# Shaping a minibinder for a cyclic nucleotide-binding protein

The target is a bacterial cyclic nucleotide-binding domain-containing protein, possibly just one domain of it. Its binding site is largely helical, with hydrophobic side chains bordered by arginines.

Target sequence: MDTIEALKQVMIFKDVPDHVLEIVARTAEEVTIPAGETIVSMTDRPNALYVIRSGTVRAFPEGGKAPPVLFGTGETIGDAQFIDGGVAGGTVTALERVDLFVIRSEKLADALAGHPEAGYELYRAIARSLAGRLRRAVGMLAFATERKDRS

Starting minibinder, 83 residues: MPFIDRVVDLVEEALDDNDPESPRFLAALASRLMMFLREVRASGGNPDDERLDKYLVRVVREILRQFPKRNGKVSPQFRRLLD

Modelled complex:
């Protein structure tokens, strides 16, 4: 699968214009992780976004109370810390051989430095995509609540 | 969910205008709010509105603290949410 086509399937990149996504694609590194290996530890500051090209990963949220979550092809790990530079929210391991695109924040920033408007467009598109999903999620919760509470 | 509705309104308004806040800040805020909603859903929760609002205020404050400000001040629009 073409790198750009794979990135178009990523939820946070859904509304990113093609010319901006080409810049992102140029920074993407292909990485293969063996079964059982850790991709992100909760003490890491990876400053990278991981796009799953194939295989299944398991995320253990920090705190240990929530059940692990599975992620597969086209999904991403590390969205929040990629954007804000914070620590990982949990530990992620490969359940099987996993192929990834890794987009490192520093490398992306260097690539965008020659294209200042593209950097603005990238984060605006990411924000717009997330806000739309957030609006829908909030709407679904409000709708369910109103059906229970007629008053 | 009146507080979260107001936060989403402000993010959308900022994205529609010549936004004084950086798009990266708005993306970070939206990303953290999505993580929060995922946790609420995963807990099977019909969350107490009061608990939800208090937690969301904390999330917004943390994001505002993490991003170095160009002028050292919280945006007036987002500051009003915390009042």

All structures and outcomes here come from computation, and none has been measured.

At the start, binder helix 1 lies along the target helix that carries Arg128, Leu134, Arg135 and Val138. Binder helix 2 covers the same helix and reaches a neighboring target patch of Ala80, Ile83 and Asp84. Each mutant is built from the best design so far, called the baseline, and compared with it.

## Mutant 1

What happens with p.Arg41Glu in helix 2 and p.Ile63His in helix 3? The mutant underperforms the baseline in silico by a wide margin.

Binder Arg41 only grazes target Ala137, as binder Ile63 does target Asp84, yet the mutant cannot be placed reliably on the target. Such faint contacts do not explain so large a drop.

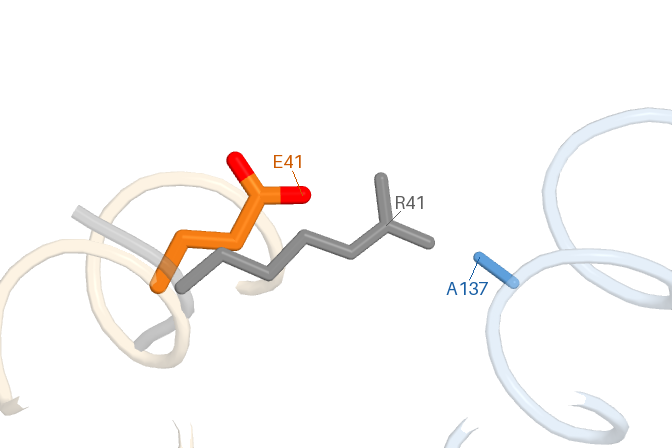
Binder p.Arg41Glu laid onto the earlier pose near target Ala137, with the old side chain gray, the new one orange and the target blue. The close-ups each come from a single predicted structure, whose polar contacts are dashed; the discussion ignores those that don't recur across predictions.

## Mutant 2

How do p.Pro20Glu and p.Arg41Leu, both in helix 2, fare? They come out about level with the baseline in silico and are not kept.

Neither proline nor glutamate at binder position 20 holds a lasting contact. Binder Leu41 rests against target Leu141, and binder Ser43 picks up target Pro67. A positive charge at position 41 therefore seems dispensable here.

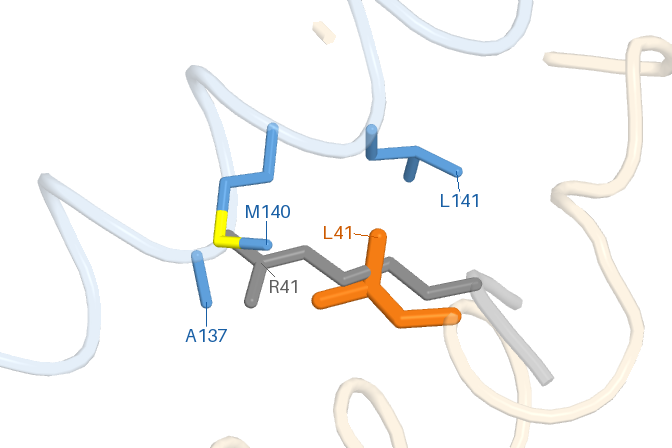
Binder p.Arg41Leu with target Ala137, Met140 and Leu141.

## Mutant 3

What about p.Asp5Asn in helix 1 with p.Arg32Ile and p.Leu33Pro in helix 2? This set underperforms severely in silico.

In the baseline, binder Asp5 is peripheral, Arg32 touches target Ala80 and forms a salt bridge with target Asp84, and Leu33 meets target Leu134. The mutant has no dependable placement. Isoleucine cannot form that bridge, and proline lacks the backbone amide hydrogen a helix uses, so either swap could be responsible.

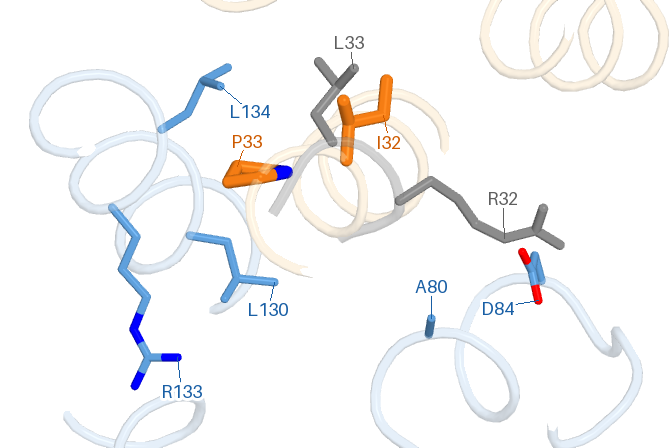
Binder p.Leu33Pro and p.Arg32Ile with target Ala80, Asp84 and Leu134.

## Mutant 4

Where do p.Ile4Tyr and p.Leu15Ser in helix 1, plus p.Ala27Trp and p.Ser31Val in helix 2, leave the design? It greatly underperforms in silico.

Binder Ile4 normally covers target Val138, while binder Leu15 lies across target Arg124, Ala127 and Arg128. Binder Ala27 fits against target Ile83 and Ala127, and binder Ser31 against target Ala80. No convincing complex emerges after the swaps. Tryptophan may overfill a tight space, and serine probably gives up leucine's hydrophobic cover.

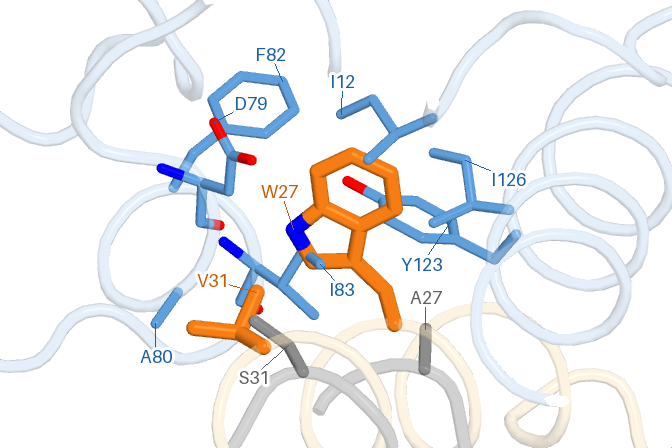
Binder p.Ala27Trp and p.Ser31Val laid onto the earlier pose, with target Ala80, Ile83, Tyr123 and Ile126.

## Mutant 5

What comes of p.Leu15Ile in helix 1 with p.Pro20Glu, p.Met34Leu and p.Leu37Val in helix 2? The mutant outperforms the baseline in silico, and all four swaps carry forward.

Binder Ile15 still contacts target Ala127 and Arg128, keeping a backbone hydrogen bond to target Arg124 but losing that to Arg128. Binder Leu34 inherits methionine's place against target Arg133 and Leu134, while Val37 trades target Leu134 for Ala137 and Val138. Binder Glu20 has no steady partner.

Elsewhere, binder Asn71 hydrogen-bonds to the backbone of target Asp84, and binder Arg70 approaches the like-charged target Arg45. Reshaping hydrophobic side chains may improve the fit, though no swap can be credited alone.

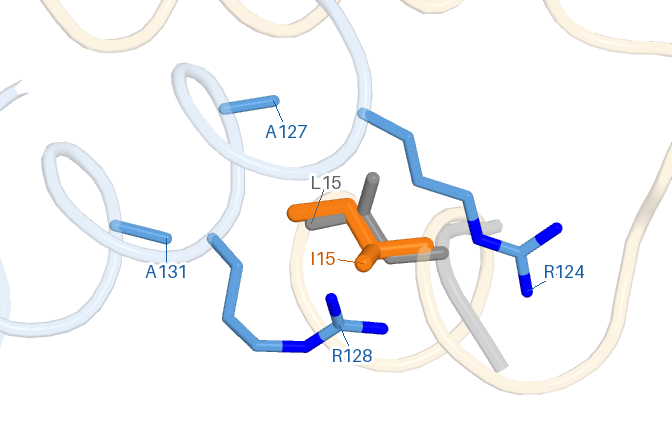
Binder p.Leu15Ile with target Arg124, Ala127, Arg128 and Ala131.

## Mutant 6

How does the design respond to p.Arg24Val and p.Arg41Phe in helix 2, with p.Arg70Gln in a loop? It underperforms in silico, so the baseline stands.

Binder Val24 keeps target Tyr123 but loses arginine's packing against target Ile83 and its hydrogen bond to that residue's backbone. Binder Phe41 meets target Met140 and Leu141, just as Arg41 now does. Binder Gln70 leaves target Arg45 and Gly85, and binder Asn71 loses its hydrogen bond. A looser hold around target Ile83 and Asp84 is a plausible cause.

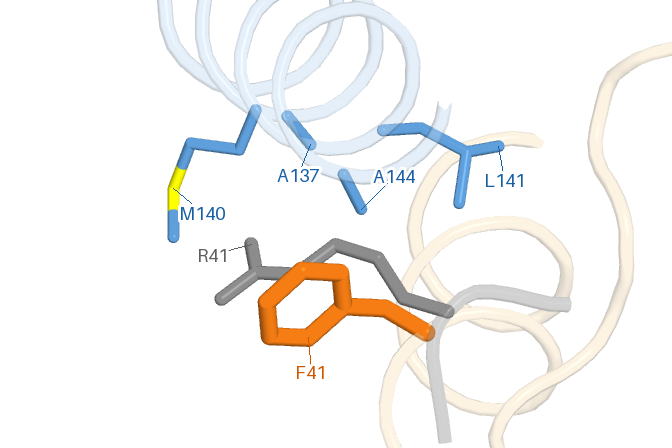
Binder p.Arg41Phe with target Ala137, Met140, Leu141 and Ala144.

## Mutant 7

What if helix 2 takes p.Arg24Met, p.Leu34Arg, p.Val37Asn and p.Arg41Tyr? In silico, the result underperforms heavily.

The mutant's position on the target is uncertain, so the clues are the old contacts. Binder Leu34 and Val37 cover target Arg133, Leu134, Ala137 and Val138. Polar replacements probably suit that largely hydrophobic surface poorly, and target Arg133 may repel the new arginine. Binder Met24 also cannot donate arginine's hydrogen bond to target Ile83.

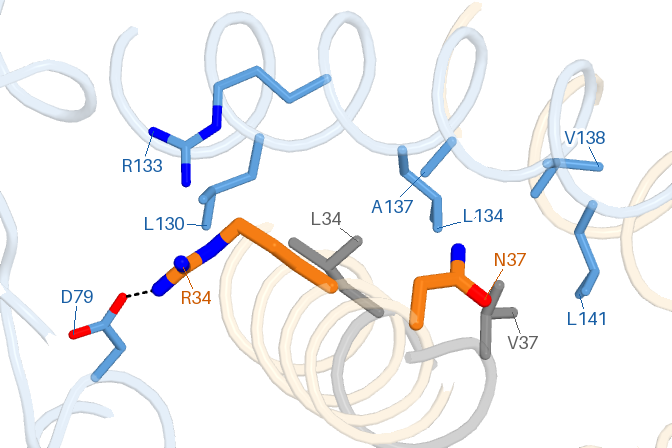
Binder p.Leu34Arg and p.Val37Asn with target Arg133, Leu134, Ala137 and Val138.

## Mutant 8

What follows from p.Asp5Glu in helix 1 with p.Leu52Phe and p.Ile63Glu in helix 3? This mutant outperforms the baseline in silico and replaces it.

Binder Glu5, a carbon longer than aspartate, settles onto target Val138. Binder position 52 has no steady target contact before or after, while Glu63 comes near target Asp84, a normally unfavorable pairing of charges.

Binder Glu12, Ala28 and Arg38 gain packing with target Arg135, Ile83 and Phe71, respectively. Binder Arg24 and Ala27 stop packing against target Ile83, and binder Arg32 loses its salt bridge. These mixed changes point to no single cause.

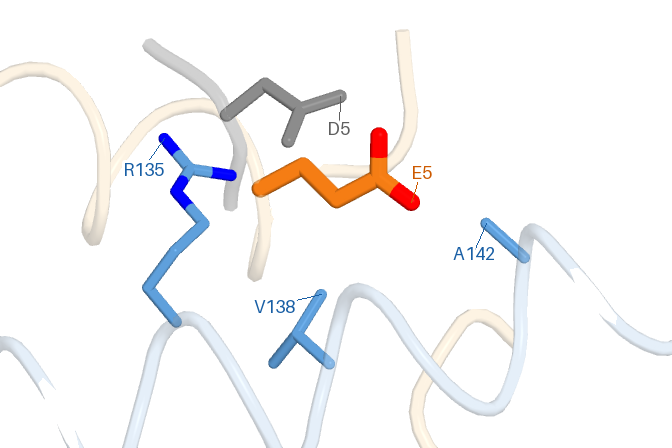
Binder p.Asp5Glu with target Arg135, Val138 and Ala142.

## Mutant 9

How do p.Ile4Val and p.Glu12Arg in helix 1 combine with p.Arg24Ser in helix 2? Together they underperform sharply in silico.

No reliable complex is predicted. Binder Glu12 forms a salt bridge with target Arg135 in the baseline, so arginine there likely turns attraction into repulsion. The shorter binder Val4 and Ser24 may also fall short of target Val138 and Ile83, respectively.

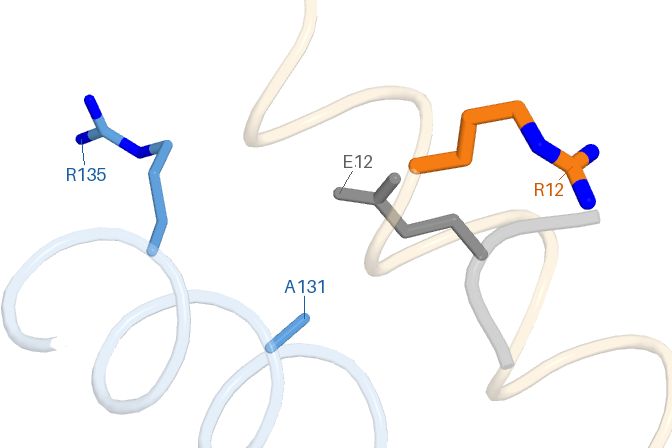
Binder p.Glu12Arg with target Ala131 and Arg135.

## Mutant 10

What do p.Ala30Asp and p.Arg41Thr do in helix 2? The pair underperforms in silico by a large amount.

Binder Ala30 sits against target Leu130, while binder Arg41 touches target Leu141 and hydrogen-bonds to the backbone of target Ala137. The mutant finds no trustworthy placement. Burying a carboxylate against leucine is probably costly, and threonine lacks arginine's reach.

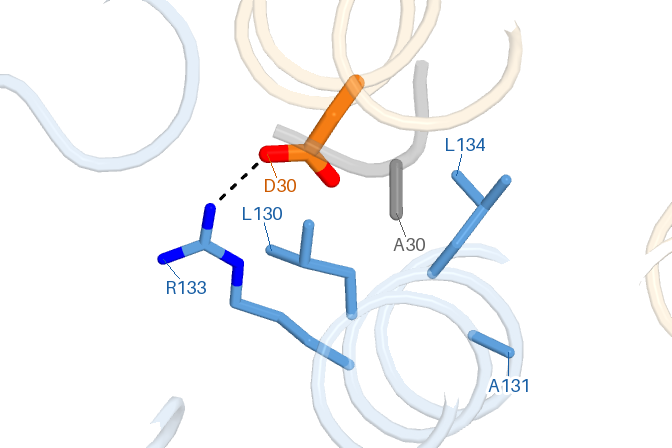
Binder p.Ala30Asp with target Leu130, Ala131, Arg133 and Leu134.

## Mutant 11

What is the effect of p.Ile4Asn in helix 1 and p.Leu34Tyr in helix 2? The design underperforms in silico, falling far behind the baseline.

Binder Asn4 only brushes target Val138, which binder Glu5 also leaves. Binder Tyr34 keeps target Arg133 but loses target Leu134, and binder Phe67 parts from target Ile83. Binder Arg32 regains its salt bridge, apparently too little to offset the lost hydrophobic packing.

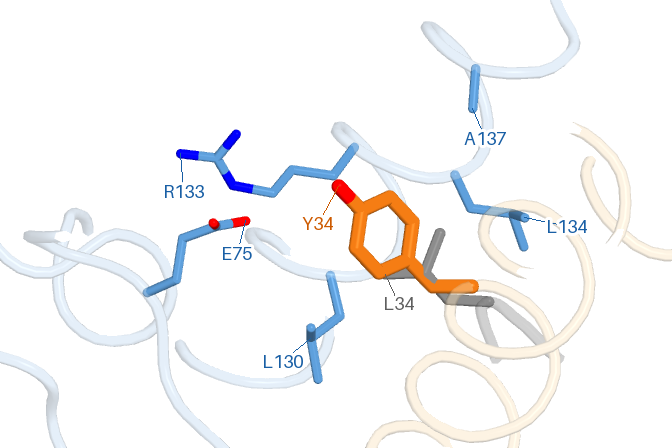
Binder p.Leu34Tyr with target Glu75, Leu130, Arg133 and Leu134.

## Mutant 12

How about p.Ala28Gly and p.Val37Glu in helix 2, with p.Phe67Val in a loop? This combination greatly underperforms in silico.

Binder Gly28 retains only a trace of alanine's contact with target Ile83, and Val67 loses phenylalanine's hold on target Ile83 and Asp84. Binder Glu37 still meets target Ala137, but brings a charge to a nonpolar spot. These costs seem to outweigh new packing by binder Arg24 and Ala27 against target Ile83, and by binder Leu34 against target Leu130.

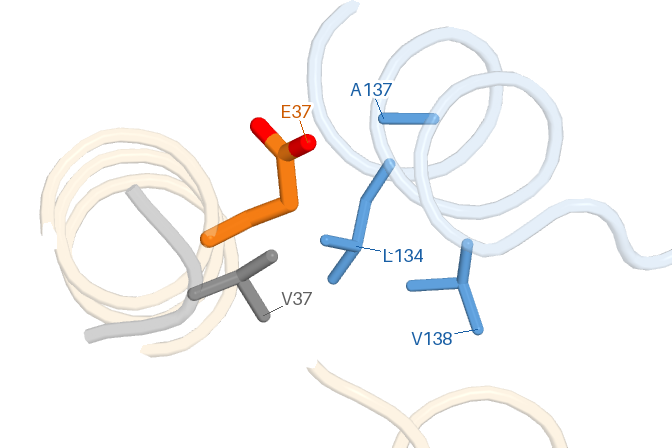
Binder p.Val37Glu with target Leu134, Ala137 and Val138.

## Mutant 13

What happens when helix 2 receives p.Arg24Lys and p.Ser31Gly? The pair outperforms in silico and joins the baseline.

Binder Lys24 gives up the hydrogen bond to target Ile83, instead packing against it as well as target Tyr123. Binder Gly31 loses serine's packing against target Asp79 and Ala80, along with its hydrogen bond to the latter's backbone.

Binder Glu63 now touches target Asp84, binder Gln66 hydrogen-bonds to that residue's backbone, and binder Arg41 meets target Met140. Binder Arg38 loses target Phe71 and Glu75. The smaller side chains may let the binder settle differently, though the local contacts alone do not explain the gain.

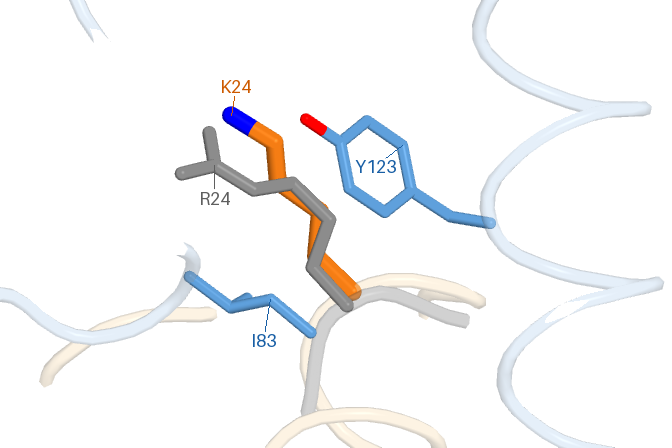
Binder p.Arg24Lys with target Ile83 and Tyr123.

## Mutant 14

Where does p.Val8Pro in helix 1 lead, alongside p.Ala30Val, p.Arg41Tyr and p.Ala42Gly in helix 2? The mutant underperforms steeply in silico.

Binder Pro8 preserves contact with target Leu134 and Arg135, and Val30 touches target Leu134 as well as Leu130. Binder Tyr41 moves from target Met140 to Leu141, losing hydrogen bonds to the backbone of target Ala137 and Val138. Binder Gly42 releases target Pro67, and binder Ile15 and Gln66 lose hydrogen bonds too. Proline and glycine may also destabilize their helices.

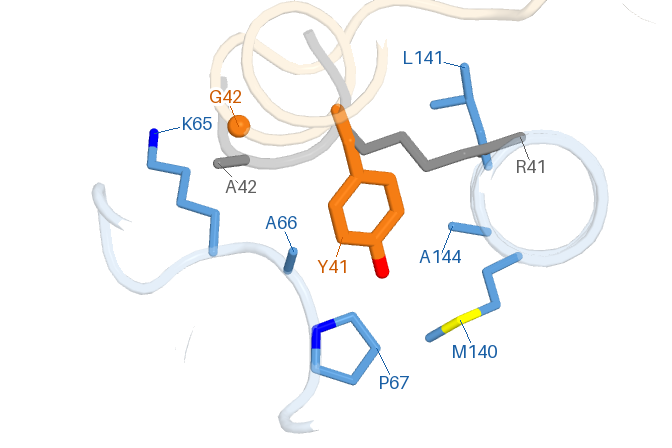
Binder p.Arg41Tyr and p.Ala42Gly, the old binder laid onto the new pose, with target Lys65, Pro67, Met140 and Leu141.

## Mutant 15

What results from p.Asp9Asn in helix 1 and p.Ala27Asn in helix 2? In silico, they underperform by a wide margin.

Binder Asn9 reduces a salt bridge with target Arg135 to a hydrogen bond. Binder Asn27 keeps target Ile126 and Ala127, adds target Ile83, and hydrogen-bonds to the backbone of target Tyr123 and Ala127. However, binder Glu5, Ile15 and Lys24 each lose some packing. The new contacts may not repay the cost of removing a charge and burying an amide.

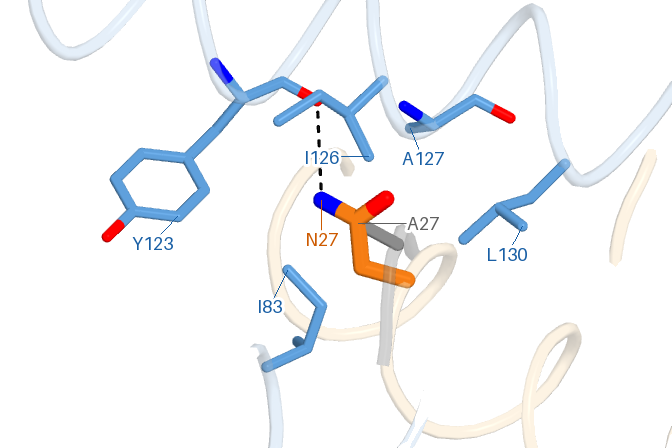
Binder p.Ala27Asn with target Ile83, Tyr123, Ile126 and Ala127.

## Mutant 16

How do the loop swaps p.Asn18Ser and p.Gly72Val fare with p.Pro23Leu in helix 2? They outperform the baseline in silico and are kept.

Binder Leu23 meets the same target residues as proline: Tyr120, Tyr123 and Arg124. Binder Ser18 loses asparagine's hydrogen bonds to target Tyr120 and Arg124, and binder position 72 remains without a steady partner. Binder Glu20 now lies against target Gly119 and Tyr120, hydrogen-bonding to the latter's backbone, while binder Ile15 and Gln66 lose hydrogen bonds. Leucine may seat the start of helix 2 better, but its effect is not isolated.

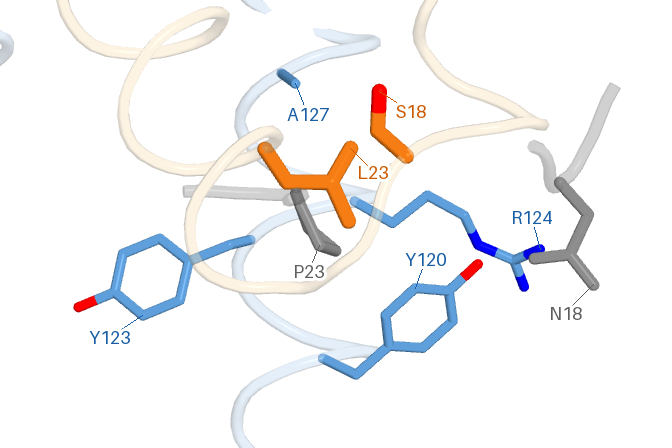
Binder p.Pro23Leu and p.Asn18Ser with target Tyr120, Tyr123, Arg124 and Ala127.

## What the target wants

Mutant 16 is the best design overall. It far outperforms the start in silico, and its interface is predicted with confidence.

Final sequence: MPFIERVVDLVEEAIDDSDEESLKFLAALAGRLLMFVREVRASGGNPDDERFDKYLVRVVREELRQFPKRNVKVSPQFRRLLD

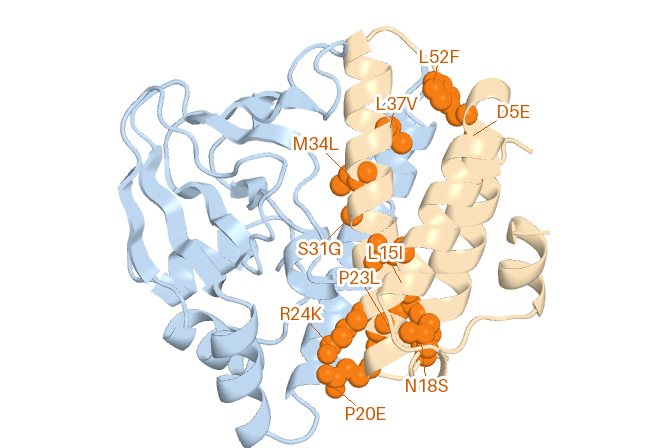
The whole final complex, with the target pale blue, the binder pale orange and side chains that differ from the start as orange spheres.

Every mutant combines swaps, so preferences at single positions are inferences. The predictions favor aliphatic side chains at binder positions 4, 8, 33, 34 and 37, covering target Leu134, Ala137 and Val138. Binder Ile15 and Leu23 extend that cover toward target Tyr120. Alanine is favored at binder positions 27, 28 and 30, close against target Ala127, Ile83 and Leu130.

Around this core, the favored designs pair acidic binder Asp9 and Glu12 with target Arg135, and binder Asp16 with target Arg128. Long or aromatic side chains, binder Lys24, Arg32 and Phe67, reach the patch around target Ile83 and Asp84. Binder Met35 and Arg38 lie on target Val69 and Phe71, while binder Arg41 hydrogen-bonds to the target helix's backbone.

The predictions disfavor mutants with polar or bulky residues in the core, loss of the acids facing target Arg135, or proline in the middle of an interface helix.